# An antibody Fv against an MT0933-like antitoxin

The target was an MT0933-like antitoxin protein from Actinomycetes.

Target sequence: MGIADSFKEMADKAVDKLGGTDKAKEAVETAGDKVDERTGGKYAGQVDKGQEMARDHLERNRDDRTA

Starting heavy (HC) and light (LC) chains, each numbered sequentially: VH: QVQLPESGPRLVKPSETLSLTCSVSGESINNYKYYWTWIRQHPGKGLEWIGNIDFSGDTDYSPSLKTRLTISIDTSKNQFYLRLNSATAADTAVYYCARGDGELELLPLGPDGMDVWGQGTTVTVSS VL: DIVMTQSPLSLPVTPGEPASISCRSSQSLVNIFGENLVDWYLQKPGQSPQLLIYLASNRFSGVPDRFSGSGSGTYFTLKISRVEAEDVGVYYCMQSLQLPPTFGQGTKVEIK

Here is the predicted structure of the unmutated complex.
């Protein structure tokens, strides 16, 4: 499982724990910043991709529920 | 300044339930950044992890204690709790509560360690 | 469970001299980012444990620079460059890669 896939998995946990898509999106943003800080930006491209995938995943699940 | 005092009965009879409270001060326990941990130390021996709980009530338990163990949280009182059923002499120990970085549990990163510990409370299980 | 084995278990020291404690794990402690999930704690006499080193080599805030951690995979070392009287106590390594987190047996450092 790669770094980008880890963000999608984390996003699912965050929705459950934080009680909503908007809070989970904020956590995804914060998580990426923390990974970059701790790794010195070594994985910045993978982090950016993972954040994008996680945000898209979260919005798709929200829209599915309302649609 | 964050403090984690432990409290509860110091003497527990065999077969009864060991119950402890960790009272968190200096910050809200309702915070996804942290997880809250119980650790014990048997007389003259090393440290043993018991389990942890996060703000939402999700727990992880030591496999050796899991069948007797309940950890719970009350965010309105800023406290979390340890209940260990069917106590035996082997449960005699100093019990600590500690704070760890729970934000990293949501991430694929490793934790930053347990940076705040209570002072410890001694529980003796004896007739 | 991952077994953490410390050596030595007892370490008498002379103030001003270096000290070294090792910790070996029964399996690799490296995660997908290449981080080694090992902490070091010091329990001074009559006190609760305190964090010294996290992620094998990072000093926790306020820890003197005479303390250093190193190692990778299954073998880790805590070094004290010049031991002071306040450094006495029991040192524990702990792995946090897998549940349950597990501690080494402890290394008692005391003034000889």
């Amino acid at each position: 499982m790669g770094i980008a896939d880890s963000f999608k998995e984390m996003a699912d946990k965050a929705v459950d724990k934080l009680g909503g898509t908007d809070k989970a999106k904020e956590a995804v943003e914060t998580a990426g910043d923390k990974v970059d800080e701790r790794t010195g930006g070594k994985y910045a491209g993978q982090v950016d991709k993972g954040q994008e995938m996680a945000r898209d995943h979260l919005e798709r699940n929200r829209d599915d529920r309302t649609a | 300044q964050v403090q984690l005092p432990e409290s509860g009965p110091r003497l527990v009879k065999p077969s009864e339930t060991l119950s402890l409270t960790c009272s968190v001060s200096g910050e809200s326990i309702n915070n996804y950044k942290y997880y809250w941990t119980w650790i014990r130390q048997h007389p003259g021996k090393g440290l043993e992890w018991i389990g942890n709980i996060d703000f939402s009530g999700d727990t992880d338990y030591s496999p050796s204690l899991k069948t007797r163990l309940t950890i719970s949280i009350d965010t309105s009182k800023n406290q979390f709790y340890l209940r260990l059923n069917s106590a035996t002499a082997a449960d005699t120990a100093v019990y600590y509560c500690a704070r760890g970085d729970g934000e990293l549990e949501l991430l694929p990163l490793g934790p930053d360690g347990m940076d705040v510990w209570g002072q410890g409370t001694t529980v003796t299980v004896s007739s | 469970d991952i077994v953490m084995t410390q050596s030595p278990l007892s370490l008498p020291v002379t103030p001003g001299e270096p000290a070294s404690i090792s910790c070996r794990s029964s399996q690799s402690l490296v995660n997908i980012f290449g981080e080694n999930l090992v902490d070091w704690y010091l329990q001074k006499p009559g006190q609760s444990p305190q964090l010294l080193i996290y992620l094998a080599s990072n000093r926790f805030s306020g820890v003197p620079d005479r303390f250093s951690g190193s190692g990778s995979g299954t073998y880790f070392t805590l070094k004290i460059s010049r031991v002071e009287a306040e450094d006495v106590g029991v040192y524990y390594c702990m792995q946090s890669l897998q549940l349950p987190p597990t501690f080494g047996q402890g290394t008692k450092v005391e003034i000889k």

All structures and outcomes here were predicted by a model, and none was measured.

## CDR-H3 and the light chain around target Arg38

Step 1 put serine in place of HC Tyr32, isoleucine in place of HC Leu109 and asparagine in place of HC Pro111. The tyrosine had rested on target Leu18, the leucine on Lys34, Val35 and Arg38, and the proline had grazed Arg38 (residues without HC or LC are the target's). Predicted affinity was essentially unchanged, so the start remained the incumbent. HC Ile109 traded its packing for a backbone hydrogen bond to Arg38, perhaps offsetting the weaker contact with Leu18.

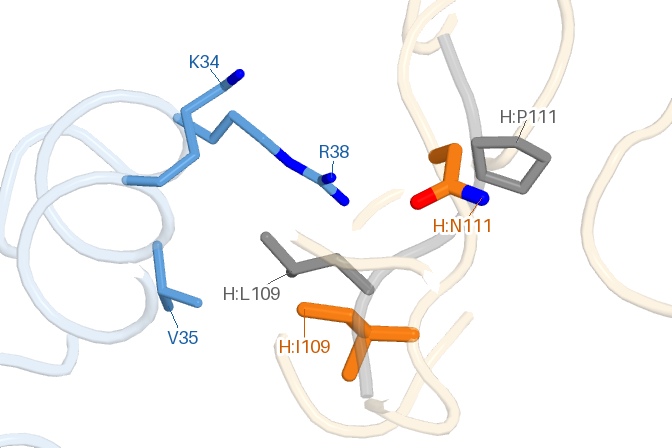
Isoleucine at HC 109 and asparagine at HC 111 near Lys34, Val35 and Arg38, with old side chains gray, new ones orange and target residues blue. Throughout, dashed lines are the polar contacts of just the one model drawn; some don't hold up in repeat predictions, and the text doesn't count them.

Step 2 tried arginine in place of LC Asn58, a CDR-L2 residue with no stable target contact. Predicted affinity increased, and the swap was kept. The arginine lay against Arg38 and hydrogen-bonded to its backbone, while the HC Leu109 backbone also gained a bond to Arg38. The longer side chain's reach probably outweighed both the like charges and a lost salt bridge between HC Glu103 and Lys34.

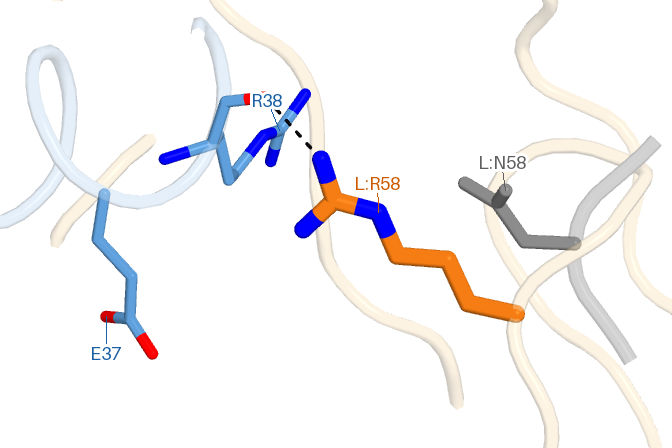
Arginine in place of LC Asn58, with Glu37 and Arg38.

In step 3, threonine went in place of HC Glu103, which had brushed Thr30 and Ala31, and tyrosine in place of LC Glu35, a salt-bridge partner of Arg38. The pair was expected to reduce affinity sharply. No reliable binding mode emerged, though removing two acids from beside a basic patch was a plausible cause.

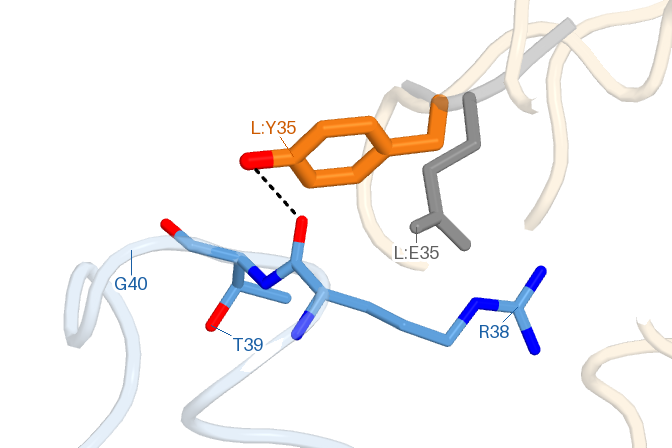
Tyrosine in place of LC Glu35, with Arg38, Thr39 and Gly40.

Step 4 introduced aspartate in place of HC Pro108, which had leaned on Ser6, and valine in place of HC Leu109, which had packed against Val35 and Arg38. Together they were expected to enhance affinity and joined the incumbent. HC Asp108 paired with Lys13 despite sitting near acidic Glu9, and HC Val109 preserved the backbone bond to Arg38. HC Tyr32 and HC Glu103 both gained hydrogen bonds to Thr30, suggesting that the loops had settled differently.

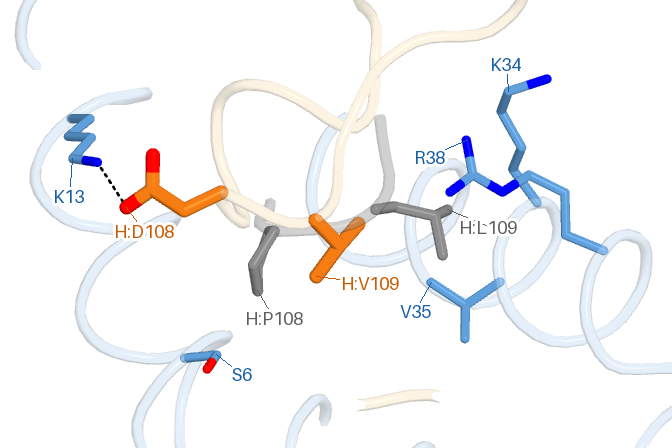
Aspartate at HC 108 and valine at HC 109, with Ser6, Lys13, Lys34, Val35 and Arg38.

## The CDR-H3 leucines and surrounding loops

Step 5 combined tyrosine in place of HC Glu103 with isoleucine in place of both HC Leu104 and HC Leu107. The glutamate had bonded to Thr30; HC Leu104 had covered Ala31, Lys34, Val35 and Arg38, and HC Leu107 had covered Ser6, Phe7 and Met10. Predicted affinity decreased steeply. The tyrosine packed along Ala27, Thr30 and Ala31 without the hydrogen bond, HC Ile104 retained only Lys34, and HC Ile107 shifted to Met10 and Val35. Branching nearer the backbone may have spoiled the fit against these helices.

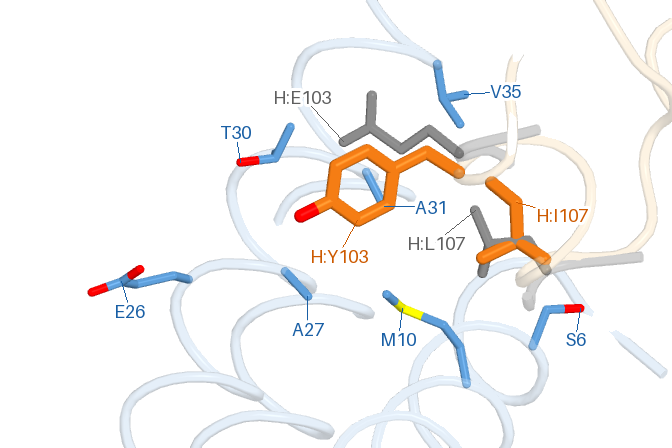
Tyrosine at HC 103 and isoleucine at HC 107, with Ser6, Met10, Ala27, Thr30, Ala31 and Val35.

Step 6 used lysine in place of HC Asp60 and leucine in place of LC Val38, in CDR-H2 and CDR-L1, both without lasting target contact. Predicted affinity decreased, and the incumbent stood. Neither new residue engaged the target, so the contacts offered no explanation.

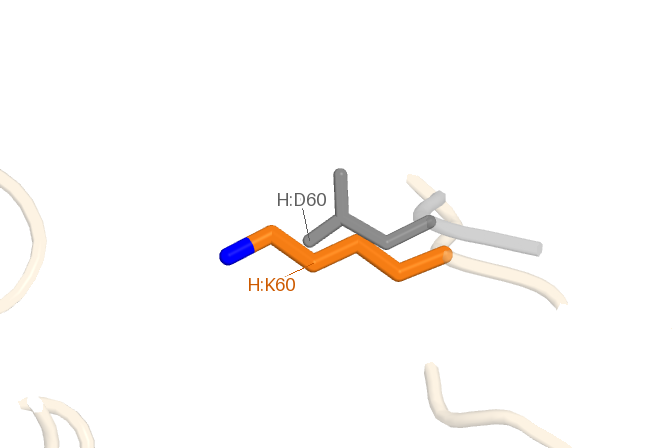
Lysine in place of HC Asp60, with no target residue close enough to draw.

Step 7 placed phenylalanine in place of HC Leu106, alanine in place of HC Val109 and proline in place of HC Gly110. The leucine had touched Met10, Lys13 and Lys17, and the other two had backbone hydrogen bonds to Arg38. A large decrease in predicted affinity followed. The ring added contact with Ala14, but both backbone bonds vanished, as did those to Thr30. Proline's rigidity and missing amide hydrogen may have contributed.

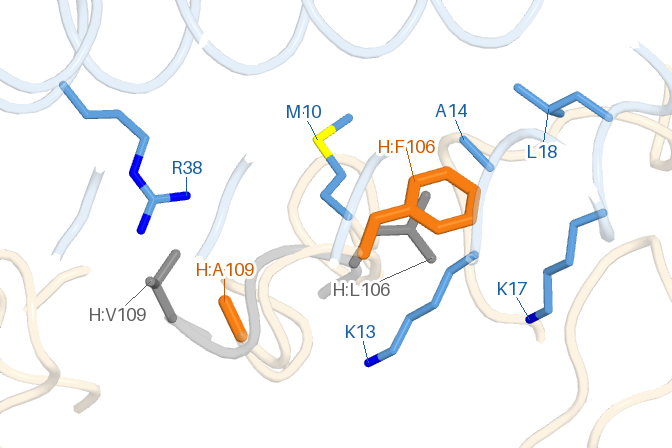
Phenylalanine at HC 106 and alanine at HC 109, with Met10, Lys13, Ala14, Lys17 and Arg38.

Step 8 brought phenylalanine in place of HC Leu104, proline in place of HC Leu106 and lysine in place of LC Arg58. The leucines had packed as just described, and the arginine by then bonded to the backbones of both Glu37 and Arg38. This set was expected to reduce affinity greatly. The complex could not be modelled with confidence, and with three contact residues altered, none could be singled out.

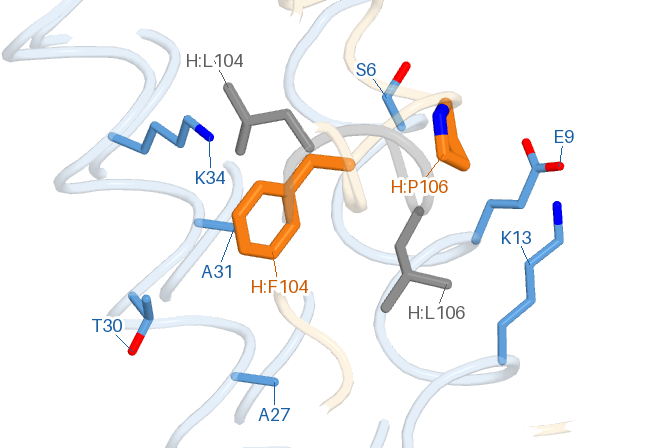
Phenylalanine at HC 104 and proline at HC 106, with Ser6, Glu9, Lys13, Thr30, Ala31 and Lys34.

Step 9 had tryptophan in place of HC Ser56, which had skimmed Lys17, aspartate in place of HC Leu104, from the patch around Val35, and glutamate in place of LC Leu55, which had rested on Arg38. Predicted affinity decreased drastically. No dependable structure resulted. Acids might seem suited to Lys34 and Arg38, but those side chains also have long hydrocarbon stems, which the leucines had probably been shielding.

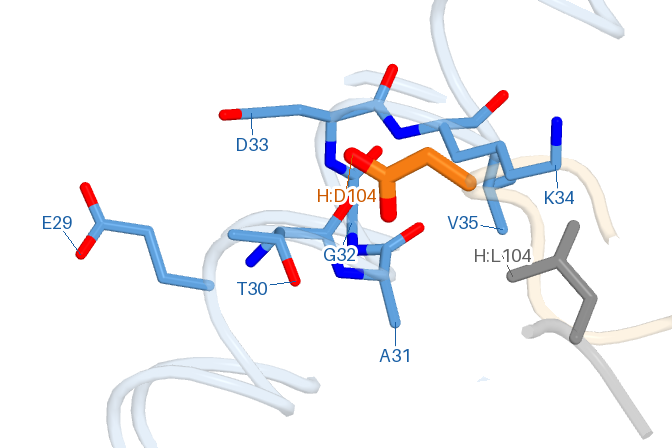
Aspartate at HC 104, laid onto the earlier design's pose, with Thr30, Ala31, Asp33, Lys34 and Val35.

Step 10 paired phenylalanine in place of HC Tyr32 with leucine in place of LC Val30. The tyrosine had packed on Leu18 and Ala27 and bonded to Thr30; the valine had no regular partner. The swaps were expected to reduce affinity substantially. The ring kept its packing, but Thr30 lost both hydrogen bonds and HC Leu104 slipped off Ala31 and Val35. The hydroxyl may have helped position CDR-H3, although the LC swap was not tested separately.

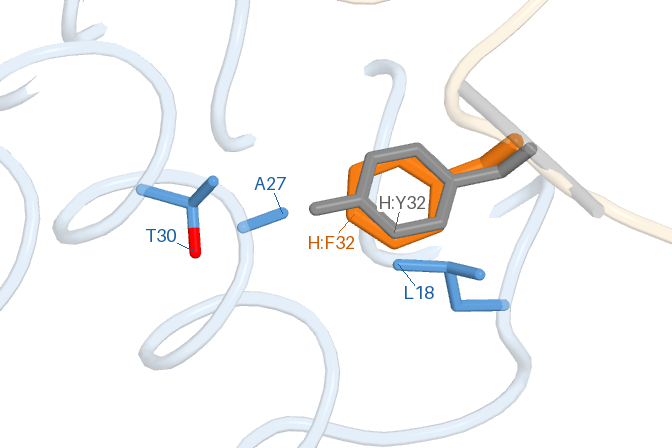
Phenylalanine in place of HC Tyr32, with Leu18, Ala27 and Thr30.

## The rim of the binding site

Step 11 revisited lysine in place of HC Asp60, now with tryptophan in place of HC Glu105 and leucine in place of LC Pro101 in CDR-L3. None of the originals had consistently touched the target. Predicted affinity increased, and all three were carried forward. They made no steady contacts, and HC Leu106 even left Lys13, so the gain went unexplained. HC Lys60 was evidently tolerable in this company.

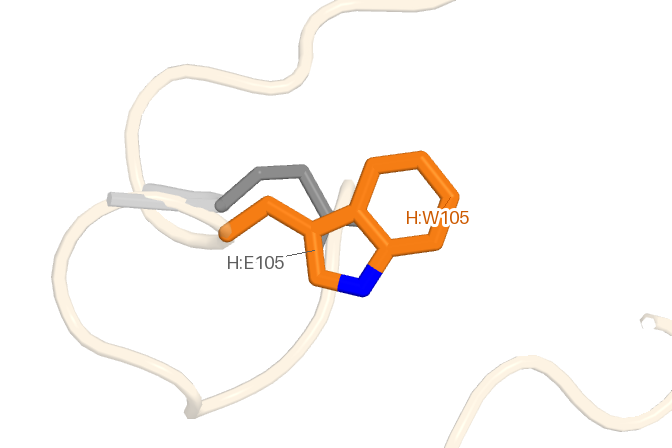
Tryptophan in place of HC Glu105, with no target residue within drawing range.

In step 12, alanine in place of HC Thr59 accompanied tyrosine in place of LC Leu99, again at positions clear of the target. The combination was expected to enhance affinity and became the incumbent. Neither newcomer reached the target, but LC Arg58 recovered a bond to the Glu37 backbone lost in step 11, hinting at an indirect effect.

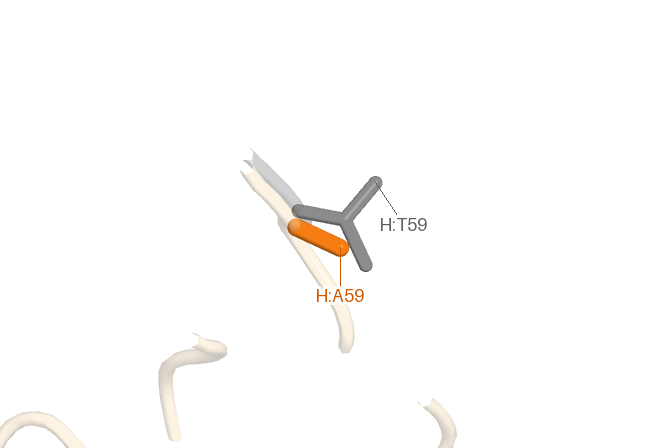
Alanine in place of HC Thr59, with no target residue near enough to show.

## The hydrophobic patches and the Arg38 region

Step 13 set tryptophan in place of LC Phe33 and phenylalanine in place of LC Leu37. The native ring had nestled among Ile3, Val35, Thr39 and Tyr43, with a backbone bond to Tyr43, while the leucine had only grazed Arg38. Predicted affinity decreased markedly. The model found no convincing arrangement, possibly because the pocket could not accept a differently shaped ring.

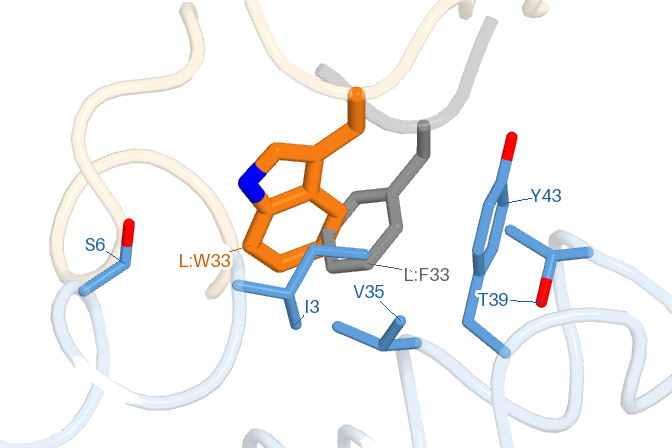
Tryptophan in place of LC Phe33, with Ile3, Ser6, Val35, Thr39 and Tyr43.

Step 14 repeated tryptophan in place of LC Phe33, alongside tyrosine in place of HC Leu106, then lying on Met10 and Lys17. Again predicted affinity decreased heavily. The tryptophan kept Ile3 and Val35 but lost Thr39 and Tyr43, and the tyrosine held only Met10. Both larger residues apparently fitted less well.

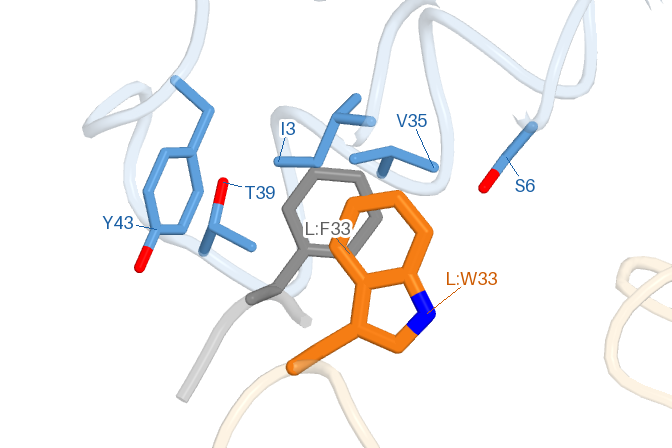
Tryptophan at LC 33, with Ile3, Val35, Thr39 and Tyr43.

Step 15 tested tyrosine in place of LC Leu37, at the edge of Arg38, and aspartate in place of LC Arg58, whose backbone partners were now supplemented by a salt bridge to Glu37. The swaps were expected to reduce affinity considerably. The tyrosine bonded to Arg38, but the aspartate held nothing, probably being too short and repelled by Glu37.

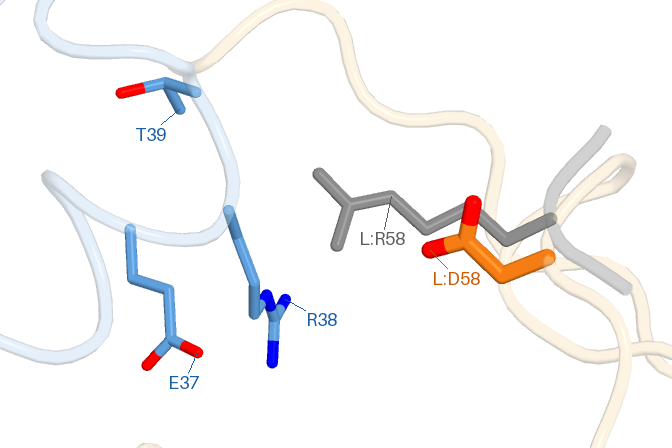
Aspartate in place of LC Arg58, with Glu37, Arg38 and Thr39.

Step 16 made a single swap, phenylalanine in place of HC Leu106, the residue spanning Met10 and Lys17. That alone brought a large decrease in predicted affinity. The ring touched only Met10, and the bonds to Thr30 and the Ala31 backbone broke, although HC Glu103 regained its Lys34 salt bridge. The ring seemed to disturb the loop's seating, which could also account for part of step 7.

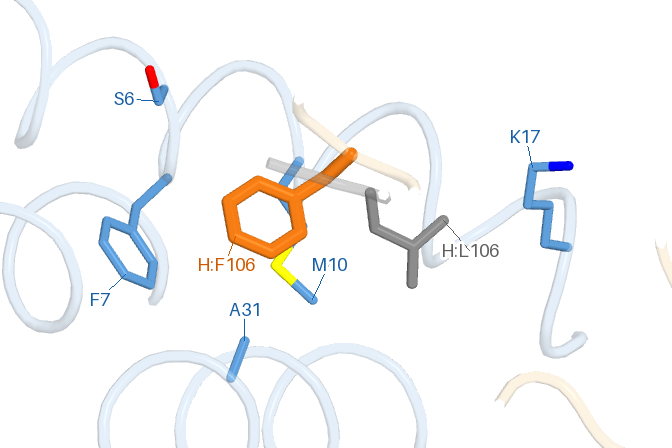
Phenylalanine in place of HC Leu106, with Ser6, Phe7, Met10, Lys17 and Ala31.

Step 17 put tryptophan in place of that same HC Leu106 and proline in place of LC Phe33, the occupant of the pocket beside Tyr43. Predicted affinity decreased severely. No trustworthy complex was obtained; since larger and smaller replacements had now fared poorly at both sites, shape probably mattered more than bulk.

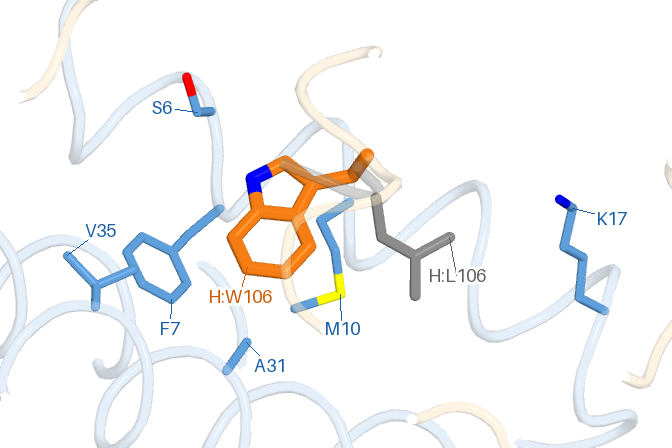
Tryptophan in place of HC Leu106, with Phe7, Met10, Lys17, Ala31 and Val35.

Step 18 combined glycine in place of HC Ser56, by then bonded to Lys17, tyrosine in place of HC Pro111, which had brushed Arg38, and serine in place of HC Asp112, which had bridged Lys34 and Arg38. These were expected to reduce affinity strongly. The glycine and tyrosine made no stable contact, and the serine scarcely reached Arg38. Losing the double salt bridge was a likely contributor.

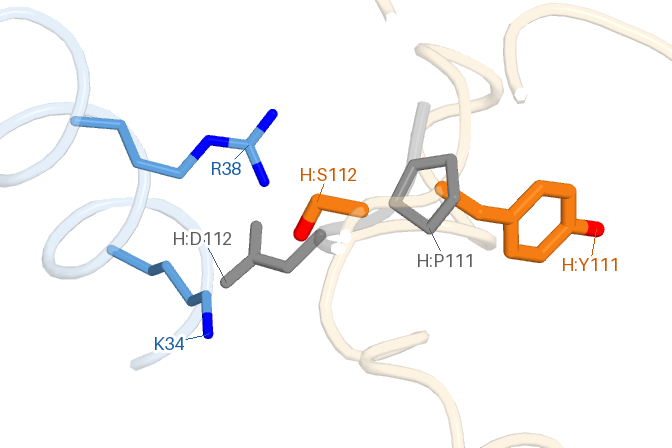
Tyrosine at HC 111 and serine at HC 112, with Lys34 and Arg38.

## The resulting interface

The best design was the incumbent from step 12, with a confidently modelled interface and much higher predicted affinity than the start. It carried HC Ala59, Lys60, Trp105, Asp108 and Val109, and LC Arg58, Tyr99 and Leu101.

Final sequences: VH: QVQLPESGPRLVKPSETLSLTCSVSGESINNYKYYWTWIRQHPGKGLEWIGNIDFSGDAKYSPSLKTRLTISIDTSKNQFYLRLNSATAADTAVYYCARGDGELWLLDVGPDGMDVWGQGTTVTVSS VL: DIVMTQSPLSLPVTPGEPASISCRSSQSLVNIFGENLVDWYLQKPGQSPQLLIYLASRRFSGVPDRFSGSGSGTYFTLKISRVEAEDVGVYYCMQSLQYPLTFGQGTKVEIK

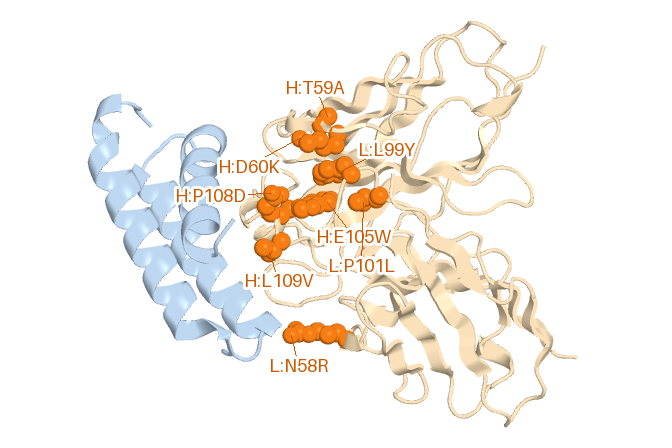
The final complex, with the target pale blue, the binder pale orange and side chains that differ from the start as orange spheres.

The predictions favored acids around the target's basic residues: HC Asp54 and Asp58 at Lys17, HC Asp101 and Asp112 at Lys34, and HC Asp112 and LC Glu35 at Arg38. They also favored a long hydrogen-bond donor, arginine, at LC 58, backbone bonds from HC 109 and 110 to Arg38, and HC Tyr32 and Glu103 bonding to Thr30.

For packing, they favored leucine at HC 104, 106 and 107 and LC 55, and phenylalanine at LC 33. They disfavored aromatics at HC 106 and combinations that put acids in place of packing leucines or removed the salt bridges to Arg38. The evidence was cleanest for LC Arg58 and HC Leu106, the only positions tested alone.